Side-chain edits in a minibinder against a Batrachochytrium dendrobatidis glutaredoxin domain-containing protein

Target sequence: MFLRLPKVSPPIQMSSVATFVESAIQGNNIVVFAKTTCSYCFKAKQLLESKGLSFFVVDLDKRNDGPSIQSYLTTKTNQRTVPNIFIKQAHIGGYSDLSAYSTSGGLDRLLN

Starting binder sequence: GNPSDEVFELIFEQFLSKRELRLLRLGKKSPKLKKRVKRKMKKHAREEKREQREEGESPELIDEFEEEFNKFIERKLA

Modelled complex:
Amino acid sequence: MFLRLPKVSPPIQMSSVATFVESAIQGNNIVVFAKTTCSYCFKAKQLLESKGLSFFVVDLDKRNDGPSIQSYLTTKTNQRTVPNIFIKQAHIGGYSDLSAYSTSGGLDRLLN
Amino acid sequence: GNPSDEVFELIFEQFLSKRELRLLRLGKKSPKLKKRVKRKMKKHAREEKREQREEGESPELIDEFEEEFNKFIERKLA
């Protein structure tokens, strides 16, 4: 016996965390989910800055919902660490993944 | 200084007590203070290293950050 069936309304029934994460990813060419005390995050930002690229940073250690965001990202990407980097809505990964992307010319192509 | 040093300072500020931070700033670095700070900072470094290793981060990068942080610790305690 059903008490309630899911409505046909918009298919988006996301938590406030999910809404925030997806909006950040959709609204920015480059998103870095980070912590201010993370050396790997600093290196990722430094690399992006050296290329003159704009990026959006979410510092999880400065938010009350930081642990929830990190958990959501883990489920979404199978990566639980920071930096957790997205470029043009694609999951790039951590710092070494960004570095490889840059070495292959990927970051330079964003400027063109 | 070194751009990595900015992050390492934030780590010190997050994981050391206000008293420990004050003593370091004043240069009052007793052997007991140095031992306690080293223990706390190396614990943080080991935990971060383990997490990054489990996620498959570059071993060379992990070793580099560990070495840089250890050098920073020694400079702060010198």
């Amino acid at each position: 016996m059903f008490l309630r069936l899911p409505k046909v309304s918009p298919p988006i029934q996301m938590s406030s965390v999910a809404t925030f994460v997806e909006s950040a990813i959709q609204g920015n060419n480059i998103v870095v989910f980070a912590k201010t005390t993370c050396s790997y995050c600093f290196k990722a930002k430094q690399l992006l800055e050296s290329k003159g690229l704009s990026f959006f940073v979410v510092d999880l250690d400065k938010r009350n919902d930081g642990p929830s965001i990190q958990s959501y990202l883990t489920t979404k990407t199978n990566q639980r660490t920071v930096p957790n980097i997205f470029i043009k809505q694609a999951h790039i990964g951590g710092y070494s993944d960004l570095s490889a992307y840059s070495t292959s010319g990927g970051l330079d192509r964003l400027l063109n | 200084g070194n751009p990595s040093d900015e992050v390492f300072e934030l780590i010190f500020e997050q994981f050391l007590s206000k008293r420990e931070l004050r003593l370091l700033r004043l240069g009052k670095k007793s052997p007991k203070l140095k031992k306690r700070v080293k223990r706390k900072m190396k614990k943080h470094a080991r935990e971060e290293k383990r997490e990054q290793r489990e996620e498959g981060e570059s071993p060379e990068l992990i070793d580099e950050f560990e070495e840089e942080f250890n050098k920073f610790i020694e400079r702060k305690l010198a």

The site on this glutaredoxin domain-containing protein comprises Ser39, Tyr40, Phe42, Lys43 and Ser96 in helices, and Thr36, Thr37, Cys38, Lys62, Arg80 and Thr81 in loops. All structures and binding effects here are inferred by computation, not observed. Every edit is in the binder, and each trial modifies, and is compared with, the running best. Initially that is the starting design, which the model cannot place reliably on the target.

Trial 1 makes p.Phe8Lys in helix 1, p.Glu51Leu in helix 3 and p.Phe65Asn in helix 4, where no contacts are established. Here the edits lower predicted binding. The placement stays uncertain, so contacts offer no explanation.

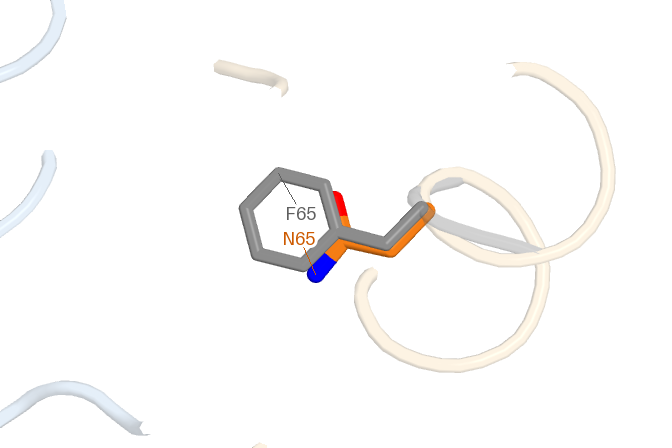
Close-up of p.Phe65Asn with the old binder laid onto the new pose, in the scheme of gray for old side chains, orange for new and blue for target residues, none of which is near enough to draw. The close-ups each come from a single predicted structure, whose polar contacts are dashed; the text counts only contacts that most of the models share.

Trial 2 makes p.Ile11Met in helix 1 and p.Glu55Gln in helix 3, also without known partners. Given these edits, the model expects diminished binding. There is still no dependable pose to interpret.

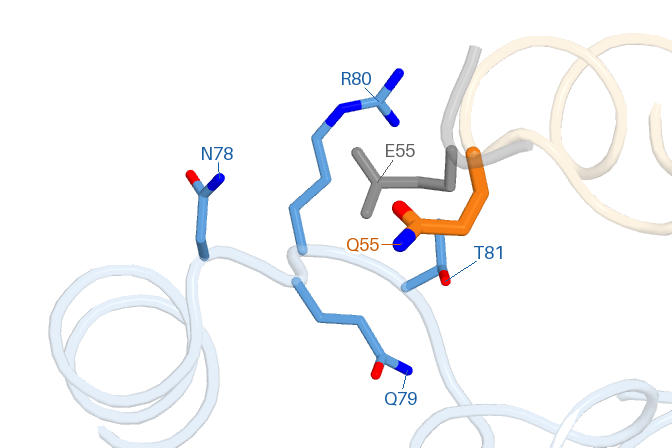
Close-up of p.Glu55Gln with target Asn78, Gln79, Arg80 and Thr81.

Trial 3 makes p.Val7Ile and p.Gln14Val at helix 1 positions with undefined contacts. The bottom line is poorer predicted binding. The pose remains unresolved, as does the cause.

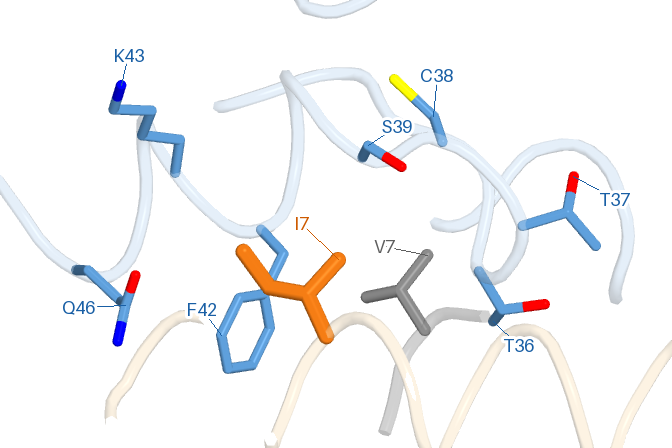
Close-up of p.Val7Ile with target residues including Ser39, Phe42 and Lys43.

Trial 4 makes p.Glu6Pro and p.Leu10His in helix 1, where neither old residue has an assigned partner. The computed verdict is improved binding, and this becomes the running best. A credible pose appears, with Pro6 against target Phe42 and His10 touching target Thr36 and Thr37 while hydrogen bonding to Thr36. Histidine can form a directional bond that leucine cannot, which may help orient the helix, though either edit could be responsible.

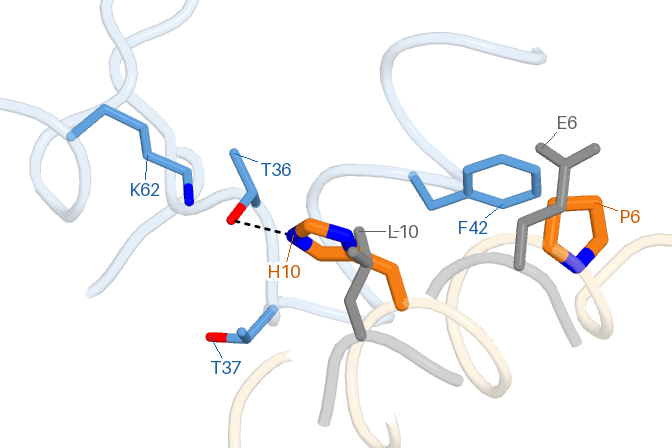
Close-up of p.Leu10His and p.Glu6Pro with target Thr36, Thr37, Phe42 and Lys62.

Trial 5 makes p.Val7Met, p.Ile11Met, p.Gln14Asn and p.Phe15Leu along helix 1. Val7 rests against target Ser39 and Phe42, and the other three against target Thr37. Here the edits raise predicted binding, and all four are carried forward. Met7 additionally reaches target Lys43, Met11 adds Ser39, Asn14 hydrogen bonds to Thr36, and Leu15 stays at Thr37. The pose shifts, with binder His10 replacing Pro6 against target Phe42, and binder Glu54 and Glu55 meeting target Thr81 and Tyr40, respectively. Flexible methionines may fit this surface well, but Met11 also featured in trial 2, so it does not guarantee a gain.

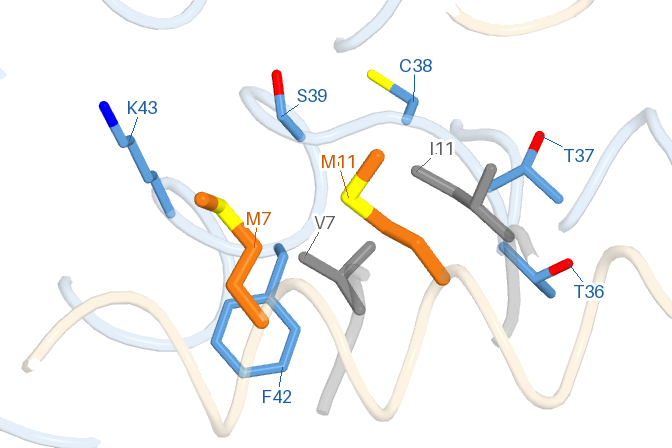
Close-up of p.Val7Met and p.Ile11Met with target residues including Thr37, Ser39, Phe42 and Lys43.

Trial 6 makes p.Arg50Tyr and p.Glu55Tyr in helix 3 and p.Glu57Lys in the following loop. Arg50 lies near the like-charged target Arg80, Glu55 hydrogen bonds to target Thr81 and Ser96, and both glutamates touch target Tyr40, with Glu57 hydrogen bonding to it. Given these edits, the model expects diminished binding. Tyr50 bonds to target Arg80 and Tyr55 to the target Val82 backbone, while Lys57 touches Tyr40 without a bond. Removing a repulsion is evidently insufficient, perhaps because position 55 accommodates a large ring poorly.

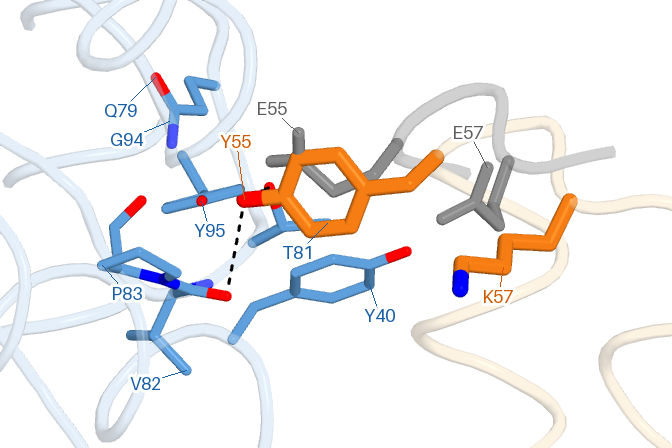
Close-up of p.Glu55Tyr and p.Glu57Lys with target residues including Tyr40, Thr81, Val82 and Gly94.

Trial 7 makes p.Glu51Asp alone in helix 3, where Glu51 forms a salt bridge with target Arg80. The bottom line is improved predicted binding, giving a new running best. Asp51 keeps the bridge and adds contact with target Thr81, although binder Glu55 loses its bond to target Ser96. One methylene shorter, aspartate probably presents the same charge with a closer fit and less flexibility to give up.

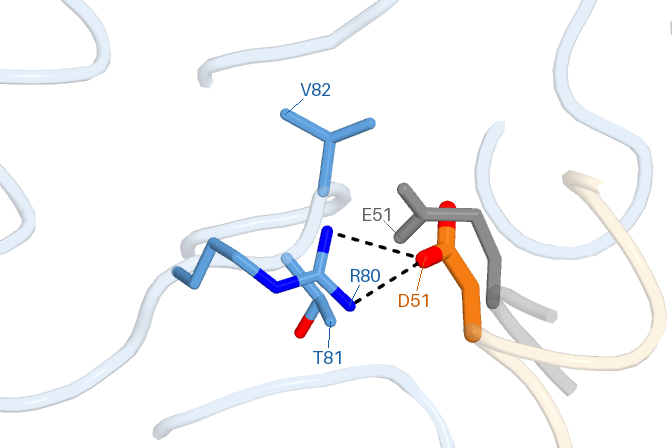
Close-up of p.Glu51Asp with target Arg80, Thr81 and Val82.

Trial 8 makes p.Met11Ile, p.Arg50Leu, p.Glu55Lys and p.Glu57Phe. Met11 touches target Ser39 and Arg50 sits near target Arg80. Glu55 bonds to target Thr81 close to the like-charged Asp97, and Glu57 bonds to target Tyr40. The computed verdict is much worse binding. Ile11 adds target Thr37, Leu50 has no lasting partner, Lys55 bonds to the target Val82 backbone, and Phe57 lies against Tyr40. The likelier costs are indirect: binder Asp51 loses its salt bridge, and binder Glu48 loses its packing against target Cys38 and Ser39.

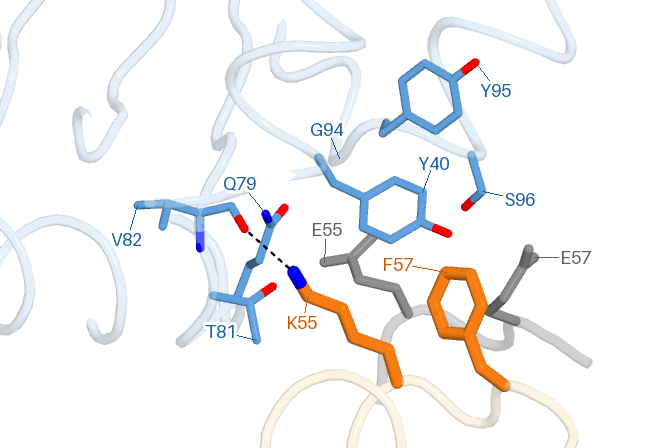
Close-up of p.Glu55Lys and p.Glu57Phe with target residues including Tyr40, Thr81 and Val82.

Trial 9 makes p.Met7Phe and p.Asn14His. Met7 spans target Ser39, Phe42 and Lys43, while Asn14 hydrogen bonds to target Thr36 and Lys62. Here the edits lower predicted binding. The pose moves, Phe7 trades Lys43 for target Thr37 and Cys38, and His14 touches only Thr37, giving up both bonds. Binder His10, Met11 and Leu15 each lose a contact, suggesting that the rings displace helix 1 despite some new bonds elsewhere.

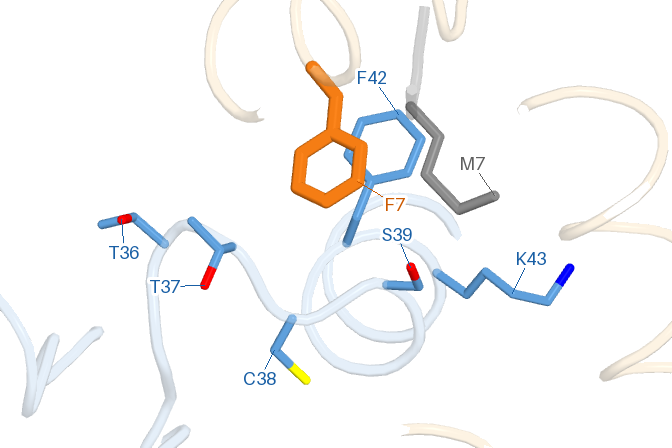
Close-up of p.Met7Phe with target residues including Thr37, Cys38, Ser39 and Phe42.

Trial 10 makes p.Glu48Ser alone in helix 3. Glu48 lies against target Cys38 and Ser39 and hydrogen bonds to both the backbone and side chain of Ser39. Given this edit, the model expects greatly diminished binding. Ser48 holds no stable contact. Serine is probably too short and lacks the carboxylate, a group well suited to accepting hydrogen bonds near the start of a target helix.

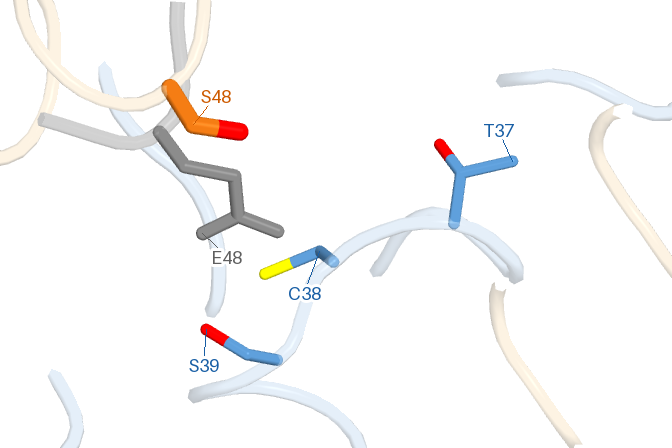
Close-up of p.Glu48Ser with target Thr37, Cys38 and Ser39.

Trial 11 makes p.Met7Phe, p.His10Trp, p.Glu55Leu and p.Phe65His. Met7 and His10 share target Phe42, His10 bonds to the target Thr36 backbone, Glu55 bonds to target Thr81, and Phe65 touches target Ser39. The bottom line is far poorer predicted binding. The model can no longer settle on a placement. Two enlarged side chains may crowd target Phe42, but no single edit can be blamed.

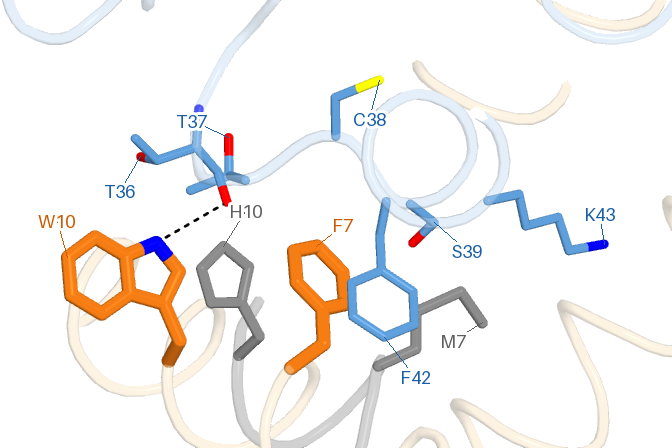
Close-up of p.Met7Phe and p.His10Trp with target residues including Thr36, Ser39 and Phe42.

Trial 12 makes p.Met11Leu and p.Asp51Glu. Met11 touches target Ser39, while Asp51 pairs with target Arg80 and touches Thr81. The computed verdict is worse binding. Leu11 adds target Thr37, but Glu51 only grazes Thr81 and forms no salt bridge, and binder Asn14 loses its bond to target Lys62. This agrees with the preference for the shorter acid in trial 7, although Leu11 may contribute.

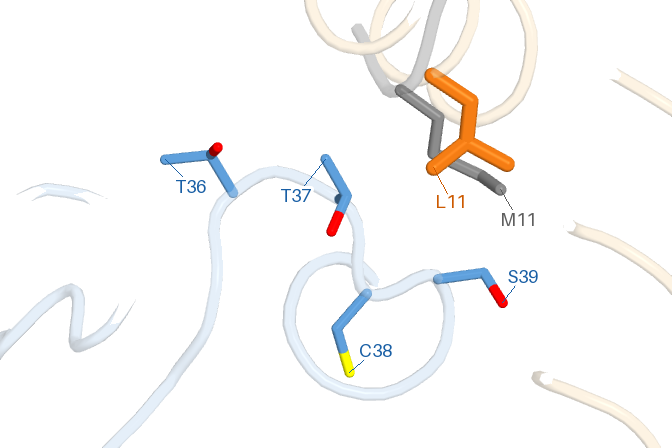
Close-up of p.Met11Leu with target Thr36, Thr37, Cys38 and Ser39.

Trial 13 makes p.Asn14Asp, p.Leu15Met, p.Arg50Gln and p.Glu54Tyr. Asn14 bonds to target Thr36 and Lys62, Leu15 touches target Thr37, Arg50 is near target Arg80, and Glu54 forms a salt bridge with that arginine. Here the edits sharply lower predicted binding. Asp14 loses the Thr36 bond and holds Lys62 through a backbone hydrogen bond, Met15 keeps Thr37, and Gln50 makes only marginal contact. Tyr54 bonds to target Gln79, and binder Asp51 also lets go of Arg80. Losing both salt bridges is a plausible main cost.

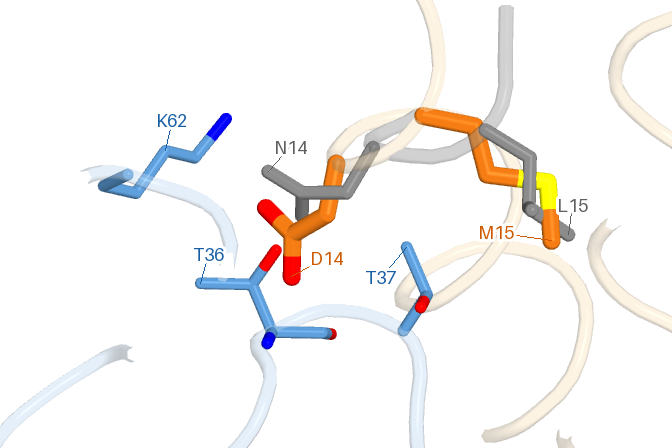
Close-up of p.Asn14Asp and p.Leu15Met with target Thr36, Thr37 and Lys62.

Trial 14 makes p.His10Arg and p.Glu48Asp. His10 engages the target Thr36 backbone and Phe42, while Glu48 grips target Cys38 and Ser39. Given these edits, the model expects greatly diminished binding. Arg10 retains only Phe42, Asp48 keeps just one bond to Ser39, and binder Asn14 loses both of its hydrogen bonds. Together with trial 10, this suggests that position 48 needs reach as well as charge, though Arg10 may share the blame.

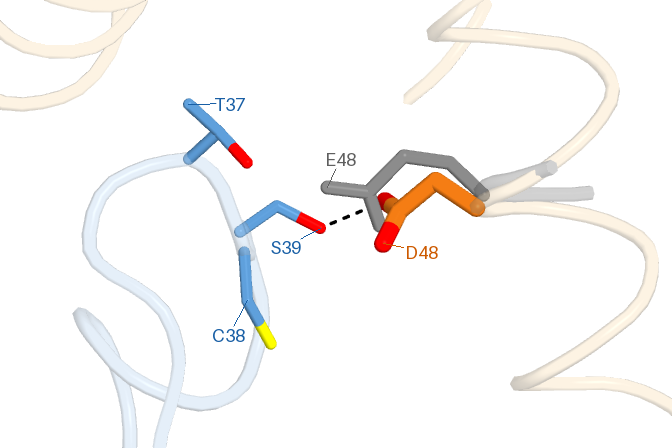
Close-up of p.Glu48Asp with target Thr37, Cys38 and Ser39.

Trial 15 makes p.Met7Ile, p.Met11Ser and p.Glu54Trp. Both methionines touch target Ser39, Met7 also covers target Phe42 and Lys43, and Glu54 pairs with target Arg80. The bottom line is far poorer predicted binding. Ile7 falls short of Lys43, Ser11 bonds to the target Thr37 backbone, and Trp54 meets target Gln79 and Thr81. As in trial 13, an aromatic residue at position 54 coincides with the loss of both Arg80 salt bridges. New bonds from binder Glu55 to target Tyr95 and Ser96 apparently do not compensate.

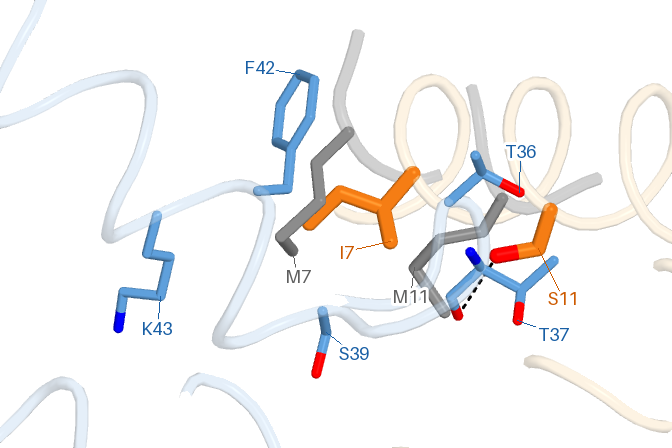
Close-up of p.Met7Ile and p.Met11Ser with target residues including Thr37, Ser39, Phe42 and Lys43.

Trial 16 makes p.Met7Glu and, in helix 3, p.His44Tyr. Met7 covers target Ser39, Phe42 and Lys43, and His44 sits against target Thr37, bonding to its backbone. The computed verdict is much worse binding. No reliable pose survives. A charge beside the Phe42 ring may be costly even with Lys43 nearby, and tyrosine may be too long to reproduce the histidine bond.

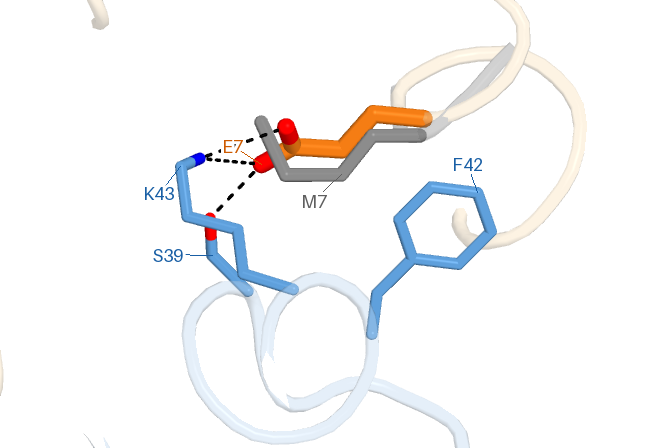
Close-up of p.Met7Glu with target Ser39, Phe42 and Lys43.

Trial 17 makes p.Arg25Lys in helix 2, p.Glu55Ala and p.Glu57Ile. Arg25 has no persistent partner, Glu55 bonds to target Thr81 near the acidic Asp97, and Glu57 bonds to target Tyr40. Here the edits raise predicted binding, and all three enter the running best. Lys25 likewise has no partner, while Ala55 and Ile57 keep nonpolar contact with Thr81 and Tyr40, respectively. Binder Met11 gains target Thr37 and binder Glu54 fits against target Arg80, although binder Asp51 leaves Thr81. The two lost hydrogen bonds seem dispensable. Alanine may remove the repulsion without the bulk of the other replacements at position 55, but its effect is not isolated.

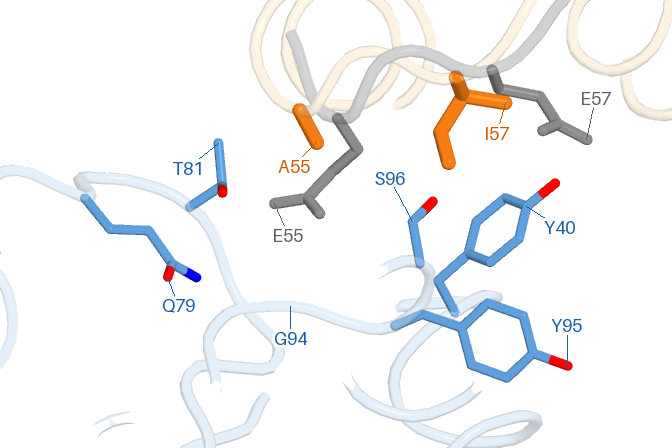
Close-up of p.Glu55Ala and p.Glu57Ile with target residues including Tyr40, Thr81 and Ser96.

Trial 18 makes p.His10Tyr, p.His44Asn, p.Glu48Arg and p.Ala55Gln. The histidines bond to the target backbone at Thr36 and Thr37, respectively, Glu48 holds target Cys38 and Ser39, and Ala55 touches target Thr81. Given these edits, the model expects greatly diminished binding. Tyr10 touches Thr36 and Phe42 without a bond, Asn44 still bonds to Thr37, Gln55 reaches the target Val82 backbone, and binder Asn14 loses its Thr36 bond. Arg48 merely brushes Thr37. In light of trial 10, losing the Glu48 network probably accounts for much of the decline.

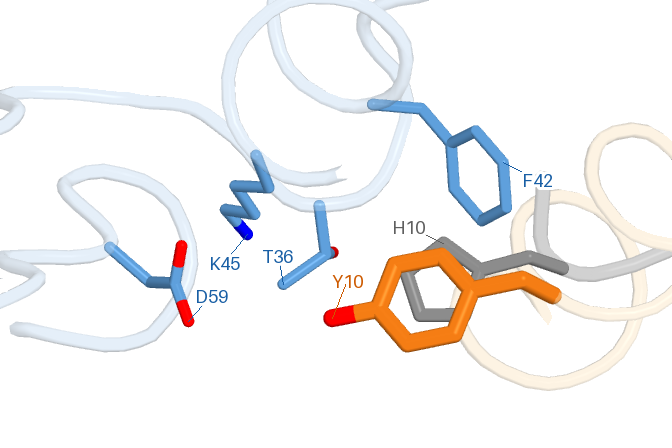
Close-up of p.His10Tyr with target Thr36, Phe42, Lys45 and Asp59.

The best design overall is that of trial 17, which also carries the edits of trials 4, 5 and 7. It is predicted to bind far better than the start, with a confidently modelled interface.

Final binder sequence: GNPSDPMFEHMFENLLSKRELRLLKLGKKSPKLKKRVKRKMKKHAREEKRDQREAGISPELIDEFEEEFNKFIERKLA

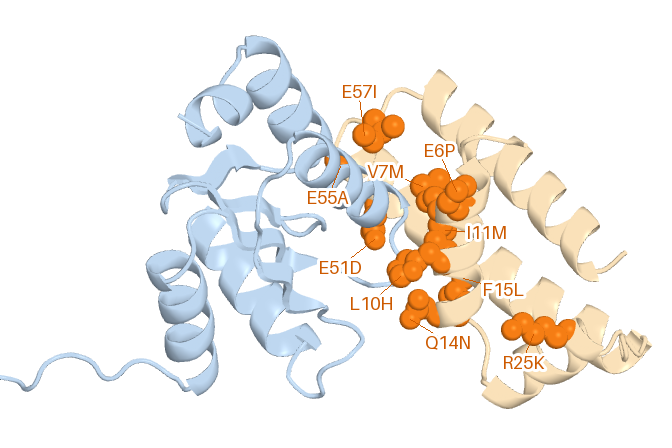
The whole final complex, with the target in pale blue, the binder in pale orange and side chains that differ from the start as orange spheres.

The predictions favor a binder that surrounds target Thr36 through Tyr40 and also holds target Arg80. Single edits give the clearest evidence, supporting a long acid, Glu48, at target Ser39 and a short acid, Asp51, at target Arg80, where binder Glu54 supplies a second salt bridge.

Grouped edits suggest the rest. On helix 1, the model prefers flexible, nonpolar Met7 and Met11 and aliphatic Leu15 across target Thr37, Ser39, Phe42 and Lys43. Compact polar side chains supply hydrogen bonds: His10 and His44 to the target backbone, and Asn14 to target Thr36 and Lys62. Small Ala55 suits target Thr81 and nonpolar Ile57 suits target Tyr40, while binder Gln52 and Phe65 complete the contacts around target Ser39.

The predictions argue against shortening position 48 or reversing its charge, lengthening the acid at 51, and placing aromatic rings at 54. Bulkier residues at 7, 10 and 55, and a charge at 7, also occur only in designs predicted to bind less well. New contacts are not expected to help when they come at the expense of the Ser39 hydrogen bonds or the Arg80 salt bridges.